The starting design was an antibody Fv modelled against the ethyl tert-butyl ether degradation protein EthD, from the Terrabacteria group. It lay across a largely helical face of the target, with the heavy chain supplying most of the interface. Every structure and binding effect described here was computed, and none was measured.

Target sequence: MYRLTVLYPPPVDPDHFRTYYEEKHLPLARRLPNLRAMTYSLAVTGLARESPYFAIWAADFESAEVMQEALDSAVGRQLTADVPNYATGGALILHYPLHND

Starting Fv: VH: DVQLQESGPSLVKPSQTLSLTCSVTGDPIFAFFLSWIRKFPGNRLEYMGYVNMFGFAKYNPSLKSRISITRDTSKNQYYLDLNSVTTEDTATYYCANIIQDYWGQGTLVTVSA VL: DIVLTQSPATLSVTPGNSVSLSCRASQSVGKNLHWYQQKSHESPRLLIKYSSHLESGIPSRFSGSGSGTDFTLSINSVETEDFGMYFCQQQYGSHFTFGGGTKLEIK

A model of the two together, with the target as the first chain:
């Protein structure tokens, strides 16, 4: 399994982020080709220290190649281009292999 | 918030390599899928290729043997190299994010002996 | 390659009249068909994305329709500022293509 993660710092308008994200962005994200799993939270809390992130999203793919093809698809390009419509605090995009034990 | 600016030579001799730079100001997310497009005399547009968020390029198949699109993320710059040019490569060259509709102003490159 | 055929090549119109521009794809692109305007000495400007979605800041006299292979850009009550080139463009595959363009000119 291979994971794509997006960490969102606090936006200027958190209510707009929540509304737009759930009503516009996530429906598009669910259409990513070959998506195995998708999770998110709009309620990120730091343990011991204040979280630098407002929200987190993660998606699982069978492999890095499958993830790259998904992001390079028509849906993936549209999804990436949509991020500035709600993420005024930016987005940190991470990808990494998963090891199951 | 995002600006794109092409730079490079305005005149290139046949058989040489045409090399252009696109300078991007703003968040790197606005330069995902940074594209090169050219407009020929007679107003025909040709999509040349793009570089994706992973730094991998996708090219127009008709140009694949002669084109290279690369980037330097530390400078937020994107590069077009087109090898073995002919007079048929004379065009106005644009860098753009066509998905979000950000375009440079374009730069005319003339290929002439 | 997905070939986009635009017709007519040139369209002459008196300001105030309405026009329709055609774009036909050689294979289905779903709704991944976009319309650009390019005036003399300017960069292209996006008018319609995803066949029918009007881009922010574009006048409501512009509209788009179609899916699959047949697409139409409509301009209701053409204004003098609308003259120029119009291109369709597809973003369906890994290689994007433009149509040959339609020149909109004053009659």

Numbering is sequential along each chain. H: and L: mark the antibody's heavy and light chains, and residues without a prefix belong to the target.

At one end of the site, CDR-H2 set H:Phe54 against Met67, Gln68, Leu71 and the strand residue His95, with H:Phe56 also on Gln68. Nearby, Asp72 took a hydrogen bond from H:Tyr50 and a salt bridge from H:Lys58. In the middle, Arg77 was surrounded by H:Phe33, H:Ile99 and L:Phe96 and hydrogen-bonded to the backbone of L:Gln91 and L:Gly93, while L:Tyr50 leaned on Gln78. Further along, H:Phe32 covered Thr80 and Ile93, H:Gln100 met Ala81, and H:Phe30 rested on Pro84.

The first variant carried H:Phe54His, in CDR-H2, and was predicted to bind far less strongly than the starting design. The phenyl ring had sat among Met67, Gln68, Leu71 and His95, but with histidine the complex could not be modelled reliably. An imidazole is smaller and has nitrogens that need hydrogen-bonding partners, so it was probably a poor match for the methionine and leucine surface.

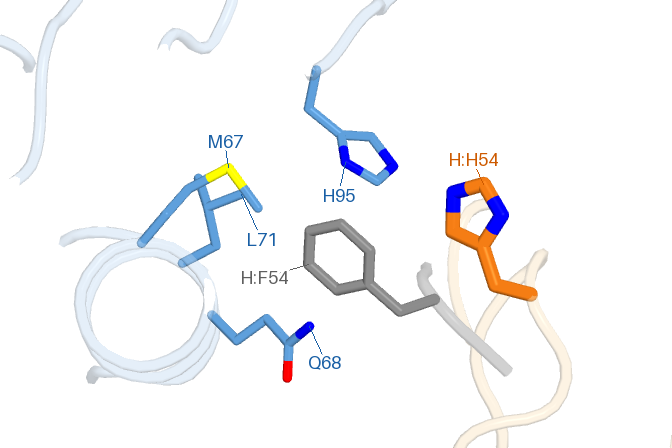
H:Phe54His overlaid on the earlier pose beside Met67, Gln68, Leu71 and His95, with the old side chain gray, the new one orange and target residues blue. Dashes in these pictures mark polar contacts in a single prediction; some don't hold up in repeat predictions, and the text doesn't count them.

For H:Gln100Glu, in CDR-H3, the takeaway was that predicted binding deteriorated sharply. The glutamine had lain against Ala81 and hydrogen-bonded to its backbone, whereas the glutamate variant gave no trustworthy placement. The two side chains have nearly the same shape, which points to chemistry. An amide can donate a hydrogen bond to a backbone carbonyl, while a carboxylate cannot and would bring a charge that is costly to bury.

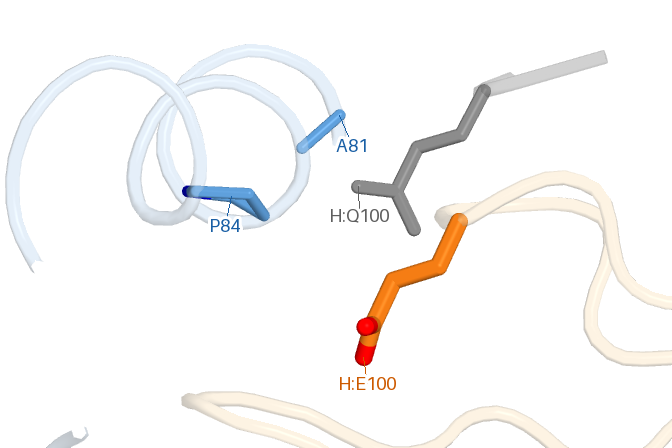
H:Gln100Glu shown with Ala81 and Pro84.

With H:Phe30Val, in CDR-H1, computed binding fell far below that of the running best. The ring had covered Pro84, and the valine variant left the docking uncertain. Aromatic rings stack well on proline, and a short, branched side chain, though still hydrophobic, presumably lacked the reach and flat face to do the same.

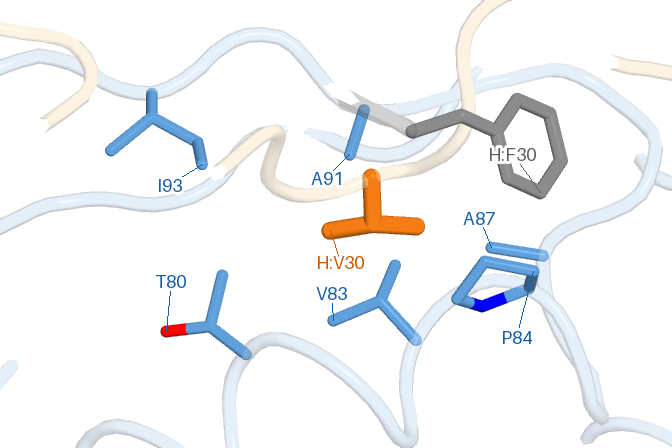
H:Phe30Val overlaid on the earlier pose, with Thr80, Val83, Pro84 and Ile93 among the residues drawn.

The H:Ile29Phe variant, also in CDR-H1, was predicted to bind more strongly than the running best. Isoleucine had only grazed Val83. Phenylalanine spread across Val83, Pro84, Gly90 and Ala91, where the helical surface meets a loop. These residues form a mostly nonpolar patch with little side-chain bulk, and the gain probably came from a ring long enough to reach it and broad enough to cover it. The mutation was carried forward.

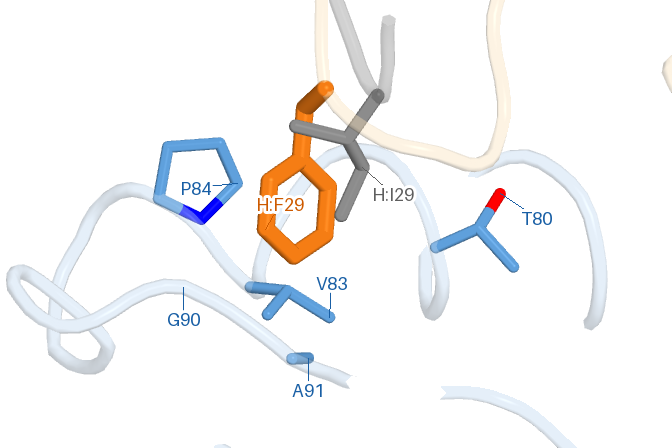
H:Ile29Phe shown with Thr80, Val83, Pro84, Gly90 and Ala91.

The result for L:Gln91Tyr, in CDR-L3, was a large drop in predicted binding. The backbone hydrogen bond to Arg77 survived, as a main-chain interaction can when the side chain changes. Elsewhere, H:Phe54 regained a contact with His95 that had lapsed in the running best, and H:Phe29 lost Val83. The bulkier residue may have shifted the Fv slightly, but these contacts do not really explain so large a loss.

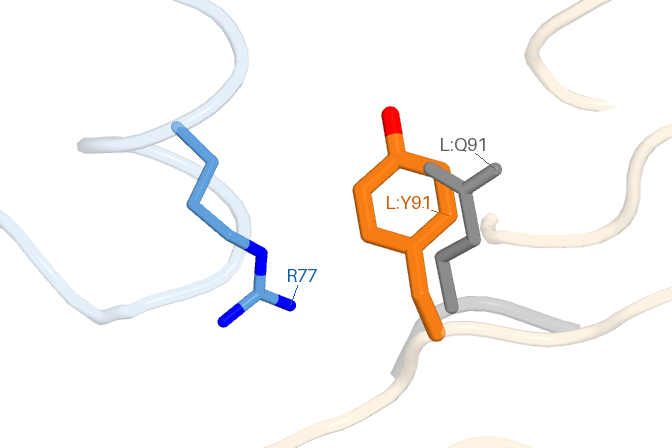
L:Gln91Tyr shown with Arg77.

H:Phe54Tyr left modelled binding far weaker than in the running best. Phenylalanine had been nestled against Met67, Gln68 and Leu71, and with tyrosine no dependable arrangement of the complex emerged. The only chemical difference is a hydroxyl at the tip of the ring, which may have lacked either room or a polar partner. Together with the histidine result, this suggested that aromatic character alone was not enough here.

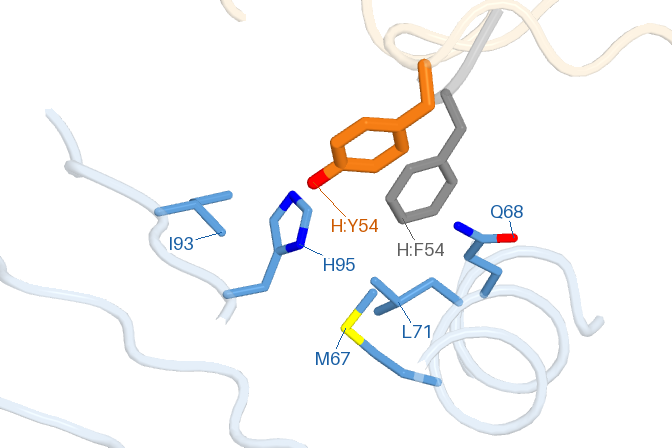
H:Phe54Tyr overlaid on the earlier pose beside Met67, Gln68, Leu71, Ile93 and His95.

The H:Phe29Val variant was expected to bind less strongly than the running best. The contacts with Val83, Pro84, Gly90 and Ala91 disappeared, and valine made no lasting ones of its own. Both branched aliphatic residues had now fared worse than phenylalanine at this position, consistent with a patch lying just beyond their reach.

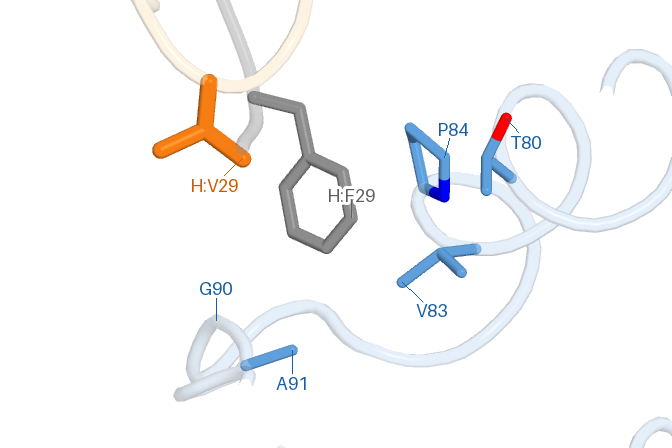
H:Phe29Val shown with Thr80, Val83, Pro84, Gly90 and Ala91.

For L:Asn32Ala, in CDR-L1, the prediction was that binding deteriorated. Asparagine had just brushed Ala74, and alanine made no consistent contact with the target. Even that marginal touch may have been worth something, or the asparagine may have helped to hold its loop in shape.

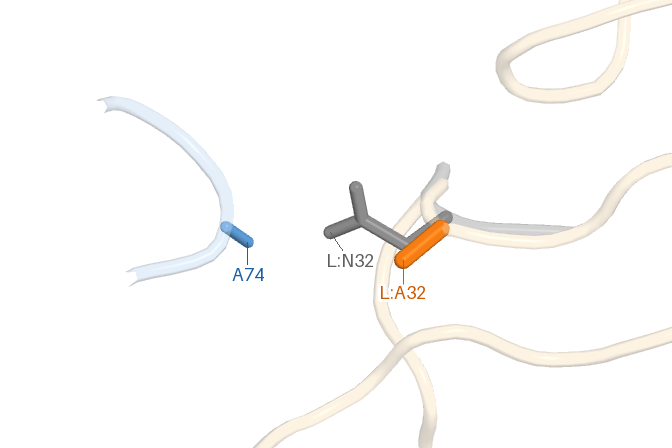
L:Asn32Ala shown with Ala74.

With L:Asn32Phe, predicted binding improved on the running best. In place of the glancing contact with Ala74, the ring lay against Ala74, Val75 and Gln78, and H:Asn52 also came into contact with Asp72. Those neighbours of the ring span about a turn of helix and offer methyl groups and the aliphatic stem of a glutamine. A large nonpolar side chain probably filled space that asparagine had left open. This mutation joined H:Ile29Phe in the running best.

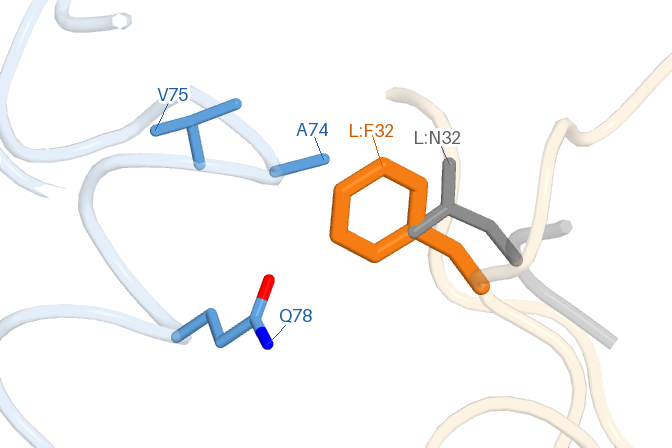
L:Asn32Phe shown with Ala74, Val75 and Gln78.

The H:Ala31Phe variant, in CDR-H1, was predicted to bind about as strongly as the running best. Neither alanine nor phenylalanine engaged the target in any sustained way. The neighbouring residues adjusted, with H:Phe30 trading Ile93 for Pro84 and H:Phe29 losing Val83. A ring with no target surface to cover apparently added little, and the mutation was not kept.

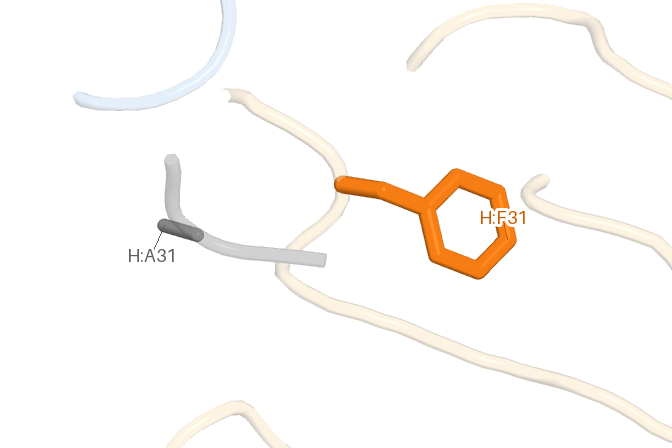
H:Ala31Phe, with the old binder overlaid on the new pose and no target residue near enough to draw.

For H:Ile98Asn, in CDR-H3, computed binding held roughly steady. This position stayed clear of the target with either residue, which may be why it tolerated a switch from nonpolar to polar. H:Asn52 lost its contact with Asp72 and H:Ile99 its contact with Arg77, without an evident net cost. The running best kept its isoleucine.

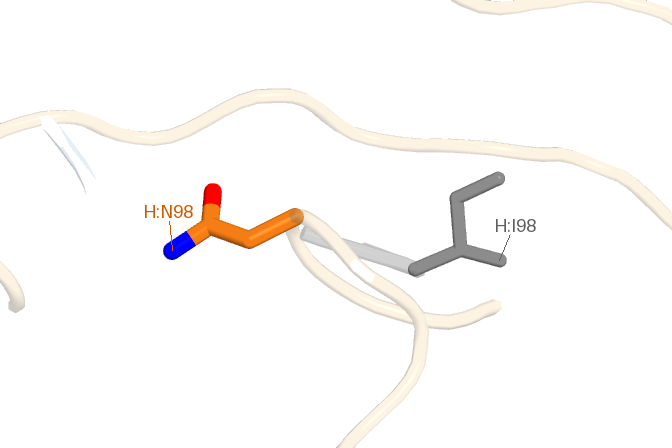
H:Ile98Asn, with no target residue near enough to draw.

With L:Phe32Gly, predicted binding dropped steeply relative to the running best. The ring that had covered Ala74, Val75 and Gln78 was gone, and the Fv could no longer be placed with confidence. Glycine offers no side chain and may also loosen the loop. Alongside the alanine and asparagine results, this suggested that the position rewarded enough bulk to reach the helix.

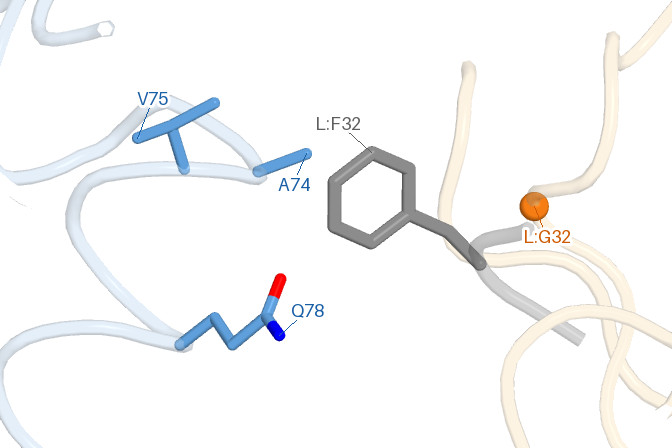
L:Phe32Gly shown with Ala74, Val75 and Gln78.

H:Phe54Tyr was then tried in the background containing L:Phe32, and the variant was predicted to bind far less strongly than the running best. As before, phenylalanine had contacted Met67, Gln68 and Leu71, and tyrosine gave no reliable model of the complex. The added light-chain contacts evidently did not make up for the hydroxyl.

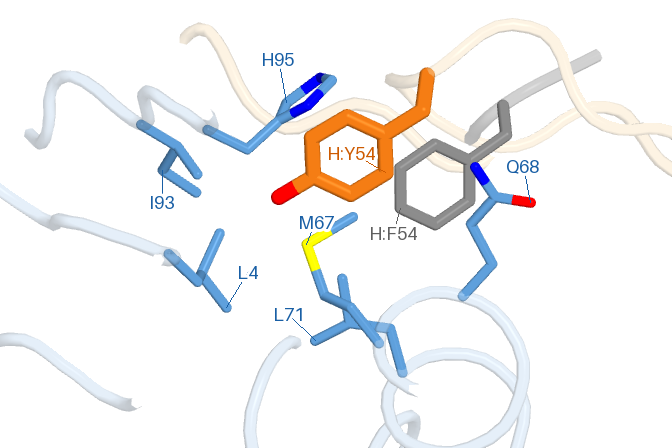
H:Phe54Tyr shown with Leu4, Met67, Gln68, Leu71, Ile93 and His95.

For L:Tyr50Lys, in CDR-L2, the outcome was a large loss of predicted binding. Lysine still touched Gln78, as tyrosine had, and the only contact lost was that of H:Phe30 with Ile93, so the contacts leave much unexplained. A flexible chain may have covered Gln78 less well than a flat ring, and its positive charge may have been unwelcome near Arg31 of the target.

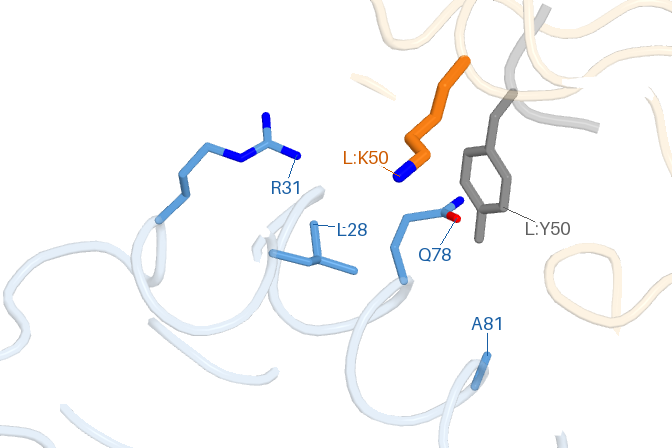
L:Tyr50Lys shown with Leu28, Arg31, Gln78 and Ala81.

H:Phe54Ser put modelled binding far below that of the running best. The ring against Met67, Gln68 and Leu71 gave way to a small polar group, and the position of the Fv became uncertain. Serine probably left that surface uncovered. Histidine, tyrosine and serine differ widely in size, yet each brings a polar group and each fared far worse, which suggests a need for a wholly nonpolar side chain that fits closely.

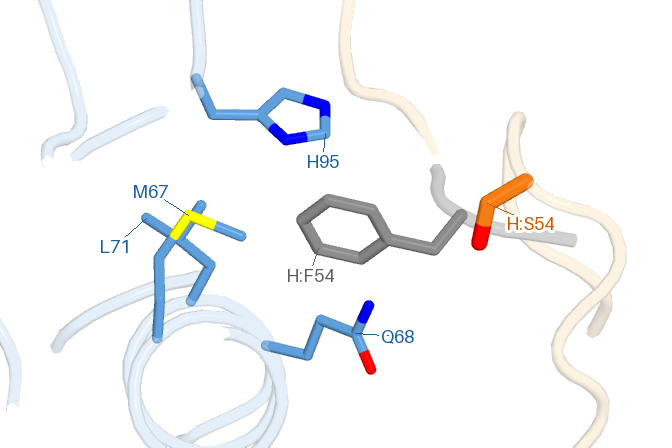
H:Phe54Ser overlaid on the earlier pose beside Met67, Gln68, Leu71 and His95.

The best design overall was H:Ile29Phe/L:Asn32Phe. It was predicted to bind far better than the starting design, although its modelled interface was only moderately confident.

Final Fv: VH: DVQLQESGPSLVKPSQTLSLTCSVTGDPFFAFFLSWIRKFPGNRLEYMGYVNMFGFAKYNPSLKSRISITRDTSKNQYYLDLNSVTTEDTATYYCANIIQDYWGQGTLVTVSA VL: DIVLTQSPATLSVTPGNSVSLSCRASQSVGKFLHWYQQKSHESPRLLIKYSSHLESGIPSRFSGSGSGTDFTLSINSVETEDFGMYFCQQQYGSHFTFGGGTKLEIK

In the final model, H:Phe29 lay on Thr80, Val83 and Pro84, H:Phe30 on Val83 and Ile93, and L:Phe32 on Ala74, Val75 and Gln78. H:Asn52 had joined the hydrogen bonding to Asp72, while H:Phe32, H:Met53 and H:Gln100 no longer figured among the contacts.

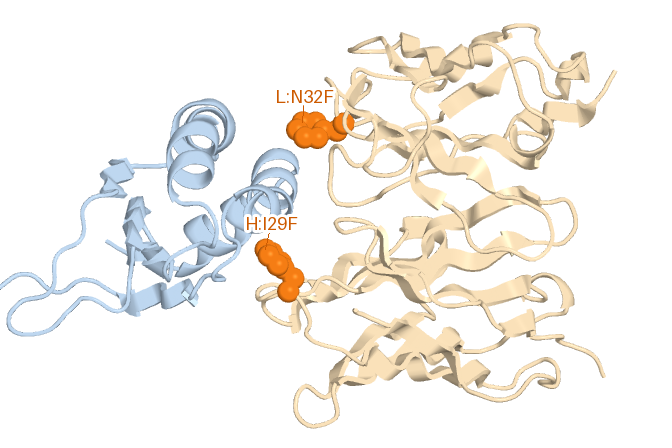
The whole final complex, with the target pale blue, the binder pale orange and the side chains that differ from the start as orange spheres.

For this target, the predictions favored nonpolar rings spread along the helical face. That meant phenylalanine at H:54 against Met67, Gln68 and Leu71, at H:29 and H:30 over the patch around Val83 and Pro84, and at L:32 against Ala74, Val75 and Gln78. They also favored tyrosine over lysine at L:50, glutamine over glutamate at H:100, and glutamine over tyrosine at L:91. Between the rings, the models retained hydrogen bonds and a salt bridge to Asp72 from CDR-H2, and backbone hydrogen bonds to Arg77 from CDR-L3, although no variant tested their worth directly.

The predictions argued against polar groups at H:54, small side chains at H:29, H:30 and L:32, and new charges beside Gln78 or Ala81. Changes at H:31 and H:98, which lay out of contact, made little difference. Extra bulk improved predicted binding where a side chain that had only skimmed a nonpolar patch was enlarged to cover it.